# Shaping an antibody against holo-[acyl-carrier-protein] synthase

The surface this antibody Fv covers is mostly helical, with arginines set among hydrophobic side chains and a strand and a loop alongside. It belongs to holo-[acyl-carrier-protein] synthase from Chloroflexota. All structures and outcomes here are computed, with no experiments behind them.

Target: MLRCGIDMIEHERVAAGIERLGERFLNRFFTPGERTDCEDAPHRLAARLAGKEAVAKALGTGIGDVRWVDIEIRVDNPRKRPTLHLHGNAAKLSTEMGLTQWDISLCHTNEYASAMAVAMGSPLQTP

Starting antibody: VH: QVQLVQSGAEVKKPGASVKVSCKAFGYTFTDHLIHWVRQAPGQGLEWVGWINPNNGKTNYAQKFQGRVTMTRDTSISTAYMELSRLRSDDTAVYYCARFDIDIIALDIWGQGTMVTVSS VL: DIQMTQSPSSVSASVGDRVTIACRASESSYGLFNWYQQRPGKAPQLLIYAASNLHSGVPSRFSGSGSGTDFTLTINSLQPEDFATYYCQQDDGRIITFGGGTKLEIK

This is the structural model for those sequences.
Amino acid sequence: MLRCGIDMIEHERVAAGIERLGERFLNRFFTPGERTDCEDAPHRLAARLAGKEAVAKALGTGIGDVRWVDIEIRVDNPRKRPTLHLHGNAAKLSTEMGLTQWDISLCHTNEYASAMAVAMGSPLQTP
Amino acid sequence: QVQLVQSGAEVKKPGASVKVSCKAFGYTFTDHLIHWVRQAPGQGLEWVGWINPNNGKTNYAQKFQGRVTMTRDTSISTAYMELSRLRSDDTAVYYCARFDIDIIALDIWGQGTMVTVSS
Amino acid sequence: DIQMTQSPSSVSASVGDRVTIACRASESSYGLFNWYQQRPGKAPQLLIYAASNLHSGVPSRFSGSGSGTDFTLTINSLQPEDFATYYCQQDDGRIITFGGGTKLEIK
């Protein structure tokens, strides 16, 4: 099984959310670790949000029952490579679908952030 | 009870201005944005803009830039929307609505103020 | 600005029927998507926030679903008080946009 998702978002949408809603916006969409990695910078946070949407698309369910904080994208390693960490209902759904390998790539320009998520694995085998 | 109470209906001639008030009850006025939304007779909802009562910052829909001014008086928990250079297609019911920051939605609406622009 | 397409513009139904109303946005709001009910002659009232959460006091026959750009409101077993106009609304972090509305009429 092979799944993918892609998304793109304007930095300004994240910047506007922070300006209007402050900490409640940040905490609704981002984990403490993501906020630390991004230093709350809108262009970096936008890349994480695009990545979360790309993962939701690859799962085929959108965000629905999966919380945005259940899809965590960290850049806290020496090579500055993004790593994907699924929690809660996102992890449960990924396991149920047999998606055992994930990779993610983030990009941004002066105005936009984008992300791509890829997942693969074998369908679950009945015990 | 949490509620928003608006000023009464207005009849105006083209070219005039109108100022609609929206008084808040039962909550801390400065903790929530106030949005303004209008509805022409038989038509849908159209967002006009918002004001932050705490600091007076505003954001207006592009269509209304230059003609709308939103203000507030925190001493009486009241928001205002003033629309200038009125024309007949400004005839509508104008609603104020409270923005609930925790659910990110307009959870409490005023009763509406009918503004009629006719010659 | 985000474009919102709400369909159908009107629907006739009977008490007890199941009705589904759809909205499509030109861009994702990342779940900042709400539904409002407006009864004739009344102000709108919040029905569903964050795509699927029922506002306080809203009957369980109402449900919302959807993600990304495609959202639906479903009313199971219509009641007489449900005959109203329904609006979807998207918040893009800076501005809000309403759908064109769906008038639900008694057949």

H: and L: mark heavy- and light-chain residues, numbered sequentially along each chain; target residues have no prefix. Each candidate is built from and compared with the best design so far, called the reference.

## 1. H:D102E

Problem: H:D102 in CDR-H3 forms a salt bridge with R24. What does a longer acid do?

Solution: Predicted affinity is about level, so the reference stays. Glutamate keeps the bridge and adds packing against R24, apparently to little effect.

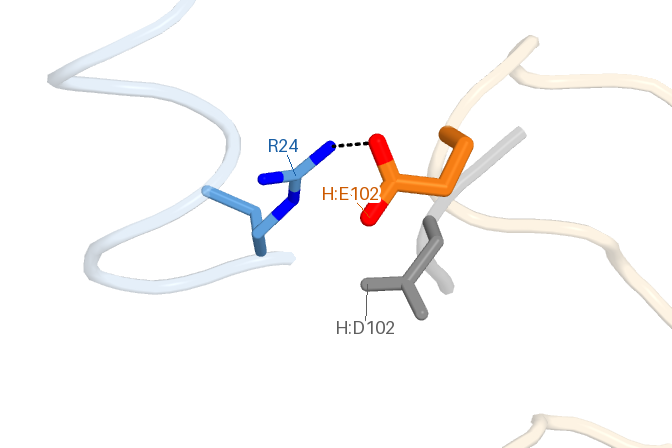
H:D102E beside R24, with the old side chain gray, the new one orange and target residues blue. These views use one predicted model apiece and draw its polar contacts as dashes; some don't hold up in repeat predictions, and the text doesn't count them.

## 2. H:D102W + L:S28D

Problem: H:D102 pairs with R24, while the backbone of L:S28 in CDR-L1 hydrogen-bonds to R13. How do tryptophan and aspartate fare?

Solution: The candidate ranks worse and is dropped. Its pose is uncertain, though losing the acid opposite R24 may contribute.

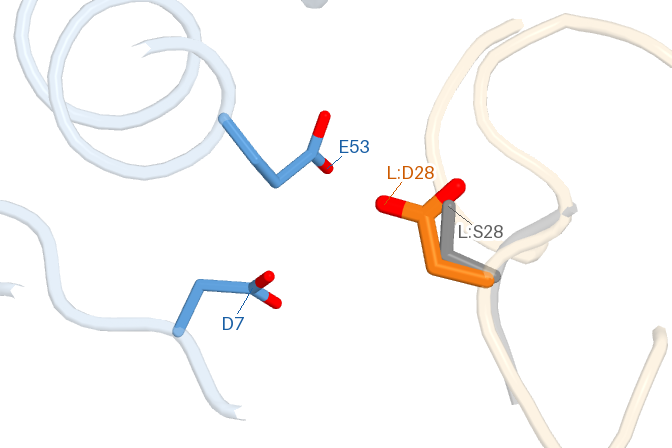
L:S28D, overlaid on the earlier pose, with D7 and E53.

## 3. L:S28R + L:L32I

Problem: In CDR-L1, L:S28 bonds to R13 and L:L32 rests against F29. What follows from adding a positive charge and shifting a branch point?

Solution: Predicted affinity falls, and neither replacement is kept. No reliable pose emerges to explain why.

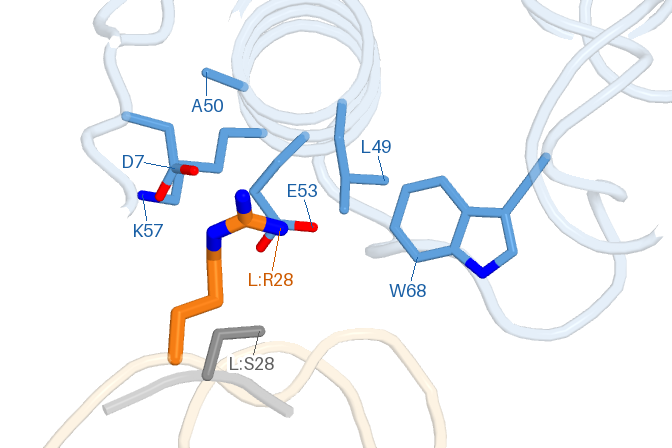
L:S28R, overlaid on the earlier pose, with target residues including D7, E53 and W68.

## 4. H:I104F + L:Y30R

Problem: H:I104 in CDR-H3 touches L21 and R28. L:Y30 in CDR-L1 hydrogen-bonds to D7 and nestles among I9, R13, L49, E53 and W68. What if they become phenylalanine and arginine?

Solution: The predicted effect is roughly neutral, leaving the reference unchanged. Phenylalanine additionally reaches F25 and F29. Arginine bridges to D7 but gives up most of tyrosine's packing and sits near the like-charged R13. Salt bridges to E19 and R13 also disappear, so gains and losses may cancel.

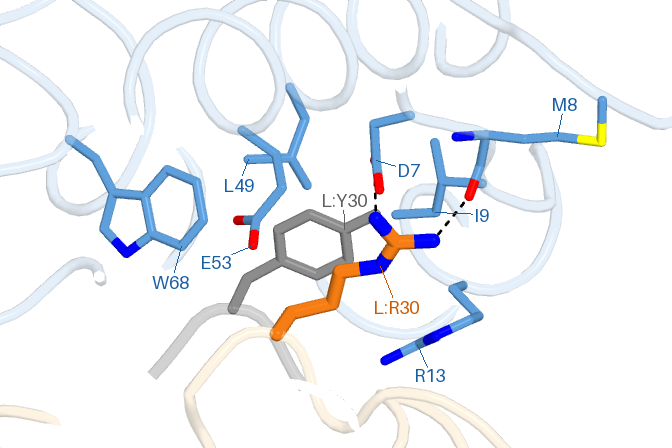
L:Y30R with target residues including D7, M8, I9 and R13.

## 5. H:F99L

Problem: H:F99 in CDR-H3 lies against R20 and L21. What happens when leucine replaces its ring?

Solution: The replacement is predicted to stabilize the complex and enters the reference. Leucine only grazes those residues, so contacts do not explain the gain; perhaps the ring crowds this spot.

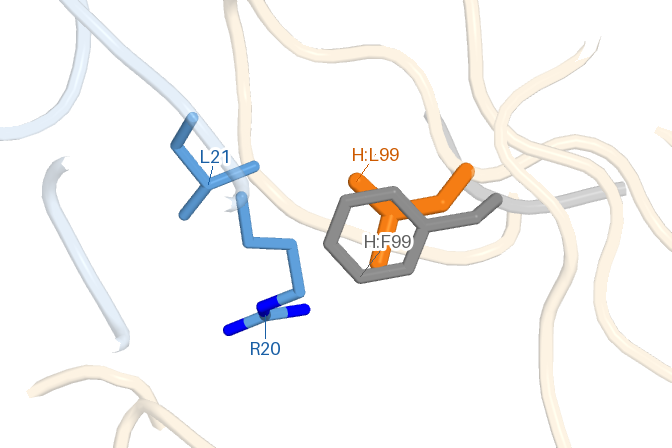
H:F99L beside R20 and L21.

## 6. H:T58S + L:E27D

Problem: H:T58 in CDR-H2 has no lasting target contact, and L:E27 in CDR-L1 forms a salt bridge with R13. Does trimming both matter?

Solution: Predicted affinity rises, and both replacements carry forward. Serine still makes no steady contact, while aspartate keeps the bridge. The shorter acid may hold R13 more neatly, but neither change is tested alone.

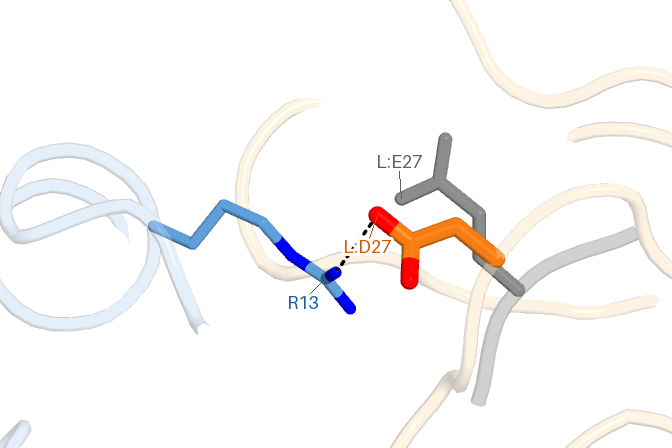
L:E27D beside R13.

## 7. L:D27E + L:R94A

Problem: L:D27 pairs with R13. In the current reference, L:R94 in CDR-L3 bridges to E10 and touches A16. What comes of restoring glutamate and shrinking the arginine?

Solution: The predicted effect is negative, so the reference holds. The R13 bridge survives, but alanine cannot pair with E10 and merely brushes A16 and R20. Either replacement could be responsible.

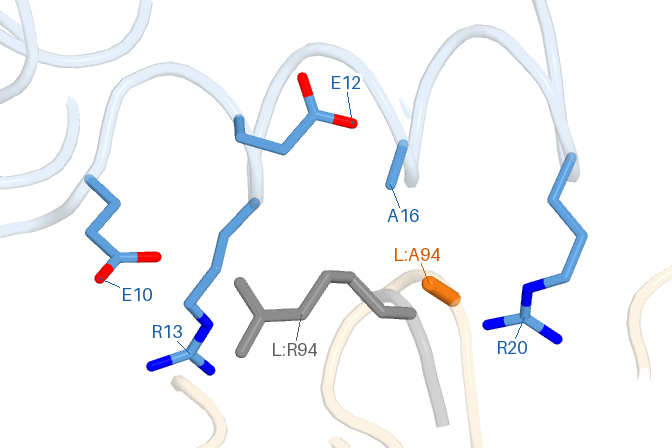
L:R94A with target residues including E10, A16 and R20.

## 8. L:R94L

Problem: L:R94 offers charge to E10 and packing to A16. How does a purely hydrophobic side chain compare?

Solution: Leucine is expected to reduce affinity sharply and is discarded. The pose is unreliable. Lost charge may matter, but alanine also lacks it and that candidate suffers less, so leucine's branched bulk may fit poorly too.

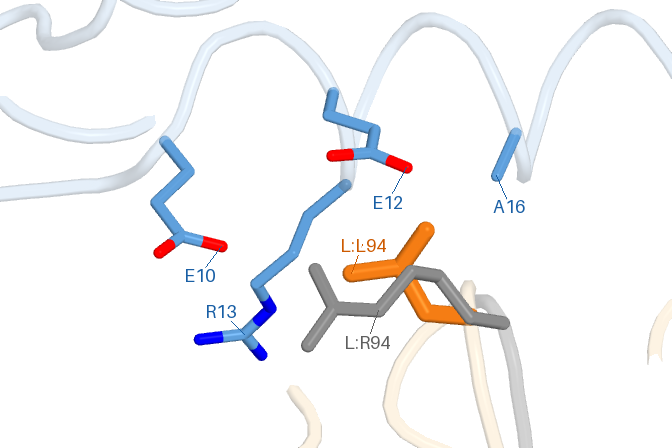
L:R94L with E10, E12, R13 and A16.

## 9. L:L32V + L:G93N

Problem: L:L32 touches F29, and the backbone of L:G93 in CDR-L3 hydrogen-bonds to R20. What if the first shrinks and the second gains a polar side chain?

Solution: This candidate ranks worse and is set aside. Valine loses F29, while asparagine meets G17 and F25 without the R20 bond. The new packing probably fails to repay those losses.

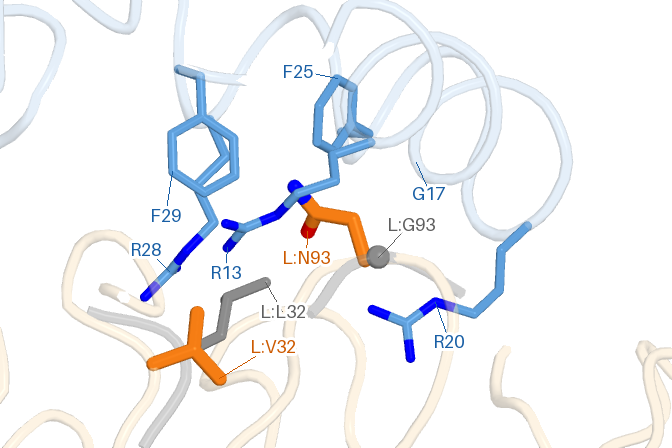
L:L32V + L:G93N with target residues including G17, R20, F25 and F29.

## 10. H:I101W + L:D91W

Problem: H:I101 in CDR-H3 sits against L21 and R24, and L:D91 in CDR-L3 forms a salt bridge with R20. What do two tryptophans do here?

Solution: They are predicted to destabilize the complex severely and are not kept. Without a dependable pose, crowding and the loss of R20's acidic partner are only plausible causes.

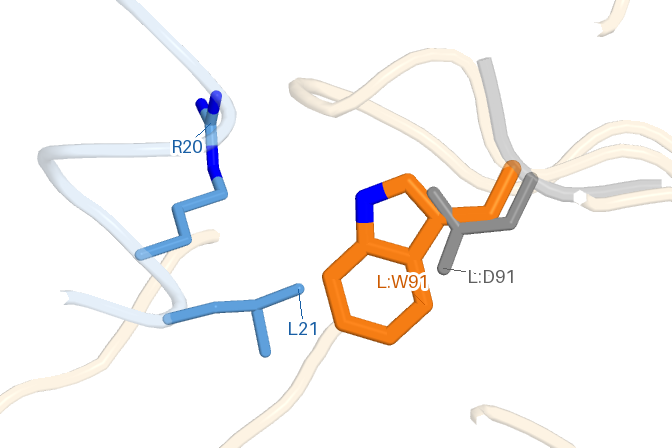
L:D91W with R20 and L21.

## 11. L:L32M + L:R94K

Problem: L:L32 contacts F29, while L:R94 contacts E10 and A16. How do chemically similar replacements perform?

Solution: Predicted affinity falls, and the reference stands. Methionine retains F29 and lysine retains A16, but the E10 bridge disappears. Arginine's longer reach may matter as well as its charge.

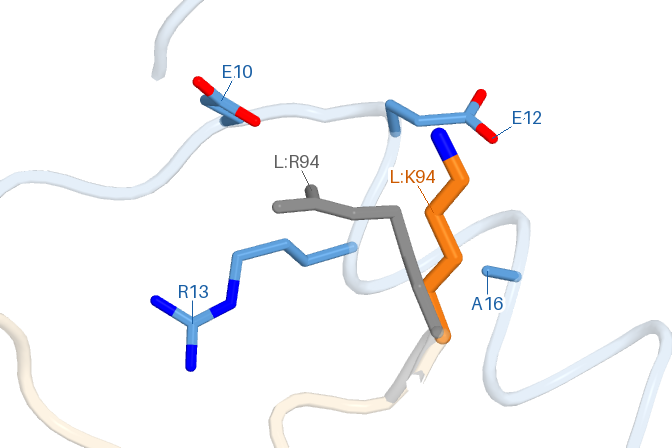
L:R94K with E10, E12, R13 and A16.

## 12. H:L33F + L:Y30E

Problem: H:L33 in CDR-H1 leans on R20, and L:Y30 occupies the site lined by D7, E53 and W68. What about a ring at the first position and an acid at the second?

Solution: The candidate ranks far worse and is dropped. Its pose is unresolved, but glutamate would plausibly sacrifice aromatic packing and repel D7 and E53.

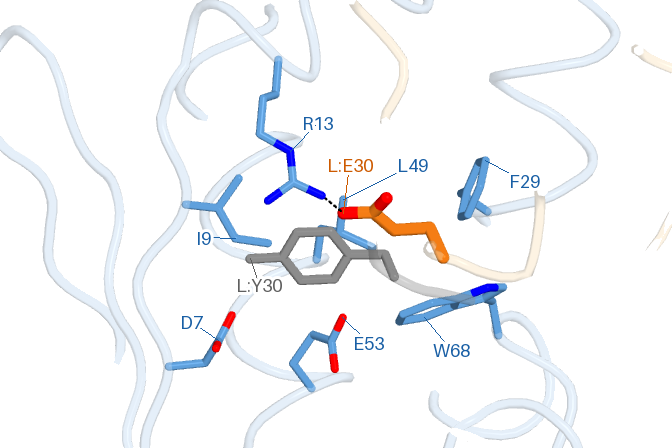
L:Y30E with target residues including D7, E53 and W68.

## 13. L:Y30T + L:G31R

Problem: L:Y30 packs broadly and bonds to D7, while its neighbor L:G31 skims I63 and W68. Can bulk move from one position to the next?

Solution: The predicted effect is strongly negative, so neither replacement stays. Threonine touches E53 and W68 but loses D7, I9 and L49, and arginine hardly reaches R13. The bonds from L:D27 and L:S28 to R13 and from L:G93 to R20 vanish, suggesting a wider disturbance.

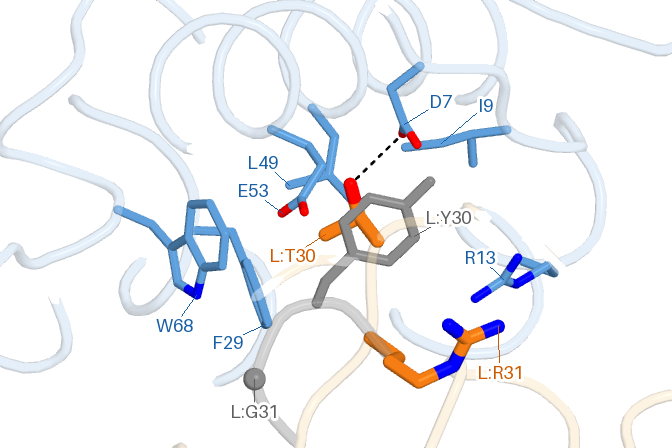
L:Y30T + L:G31R with target residues including D7, R13, E53 and W68.

## 14. L:S28T + L:G93F

Problem: L:S28 and L:G93 use their backbones to bond to R13 and R20, respectively. What does giving them larger side chains do?

Solution: The pair is expected to enhance affinity greatly and joins the reference. Both bonds persist, and phenylalanine settles against R13, F25, F29 and L49, while L:Y30 loses its R13 packing. Filling this largely hydrophobic patch is the likely benefit, although threonine's share is unknown.

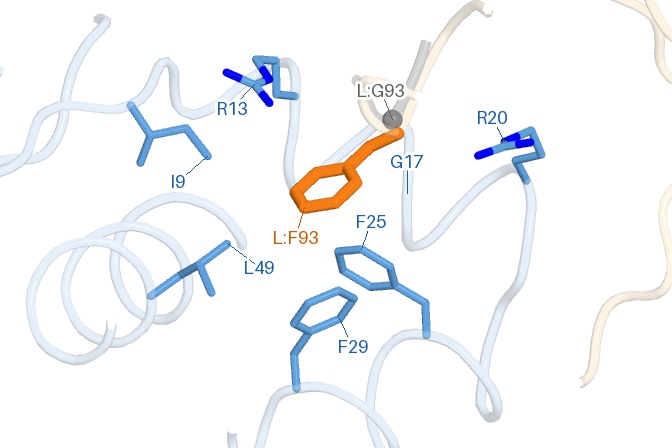
L:G93F with target residues including R13, F25, F29 and L49.

## 15. H:L33I + L:L32N

Problem: H:L33 rests on R20 and L:L32 on F29. How do an isomer and a polar amide compare with these leucines?

Solution: The candidate ranks worse and is not adopted. Isoleucine keeps R20, while asparagine exchanges F29 packing for a hydrogen bond to R28. That may be a poor trade, even with a new bond from L:S67 to the G62 backbone.

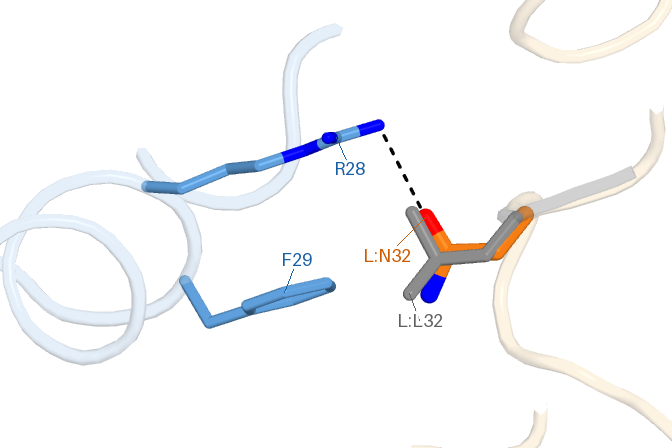
L:L32N beside R28 and F29.

## The resulting design and its lessons

Candidate 14 is the best overall and ranks far better than the start, with a confidently predicted interface. It carries H:T58S + H:F99L + L:E27D + L:S28T + L:G93F.

Final antibody: VH: QVQLVQSGAEVKKPGASVKVSCKAFGYTFTDHLIHWVRQAPGQGLEWVGWINPNNGKSNYAQKFQGRVTMTRDTSISTAYMELSRLRSDDTAVYYCARLDIDIIALDIWGQGTMVTVSS VL: DIQMTQSPSSVSASVGDRVTIACRASDTSYGLFNWYQQRPGKAPQLLIYAASNLHSGVPSRFSGSGSGTDFTLTINSLQPEDFATYYCQQDDFRIITFGGGTKLEIK

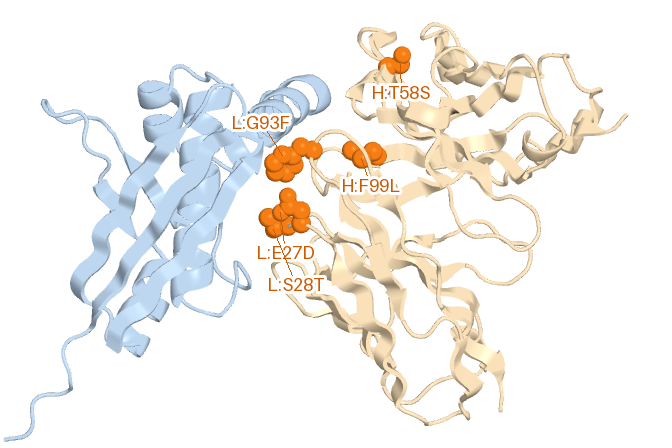
The final complex, with the target pale blue, the binder pale orange and side chains that differ from the start as orange spheres.

The predictions favor aromatic anchors on the light chain: L:Y30 bonding to D7 beside W68, and L:F93 against F25, F29 and L49. Around them, acids meet the target's arginines, with L:D27 at R13, L:D91 at R20 and H:D102 at R24, where glutamate serves about equally. The backbones of L:T28 and L:D92 also hold R13.

Hydrophobic support comes from L:L32 on F29, H:L33 and H:W50 on R20, and H:I101 and H:I104 on L21. Single replacements favor leucine over phenylalanine at H:99 and arginine over leucine at L:94, although the E10 bridge is absent from the final model.

The predictions also argue against an acid or small residue at L:30, replacing L:L32, and swapping the arginine-facing acids for tryptophan. Those warnings are less certain because they come from paired replacements.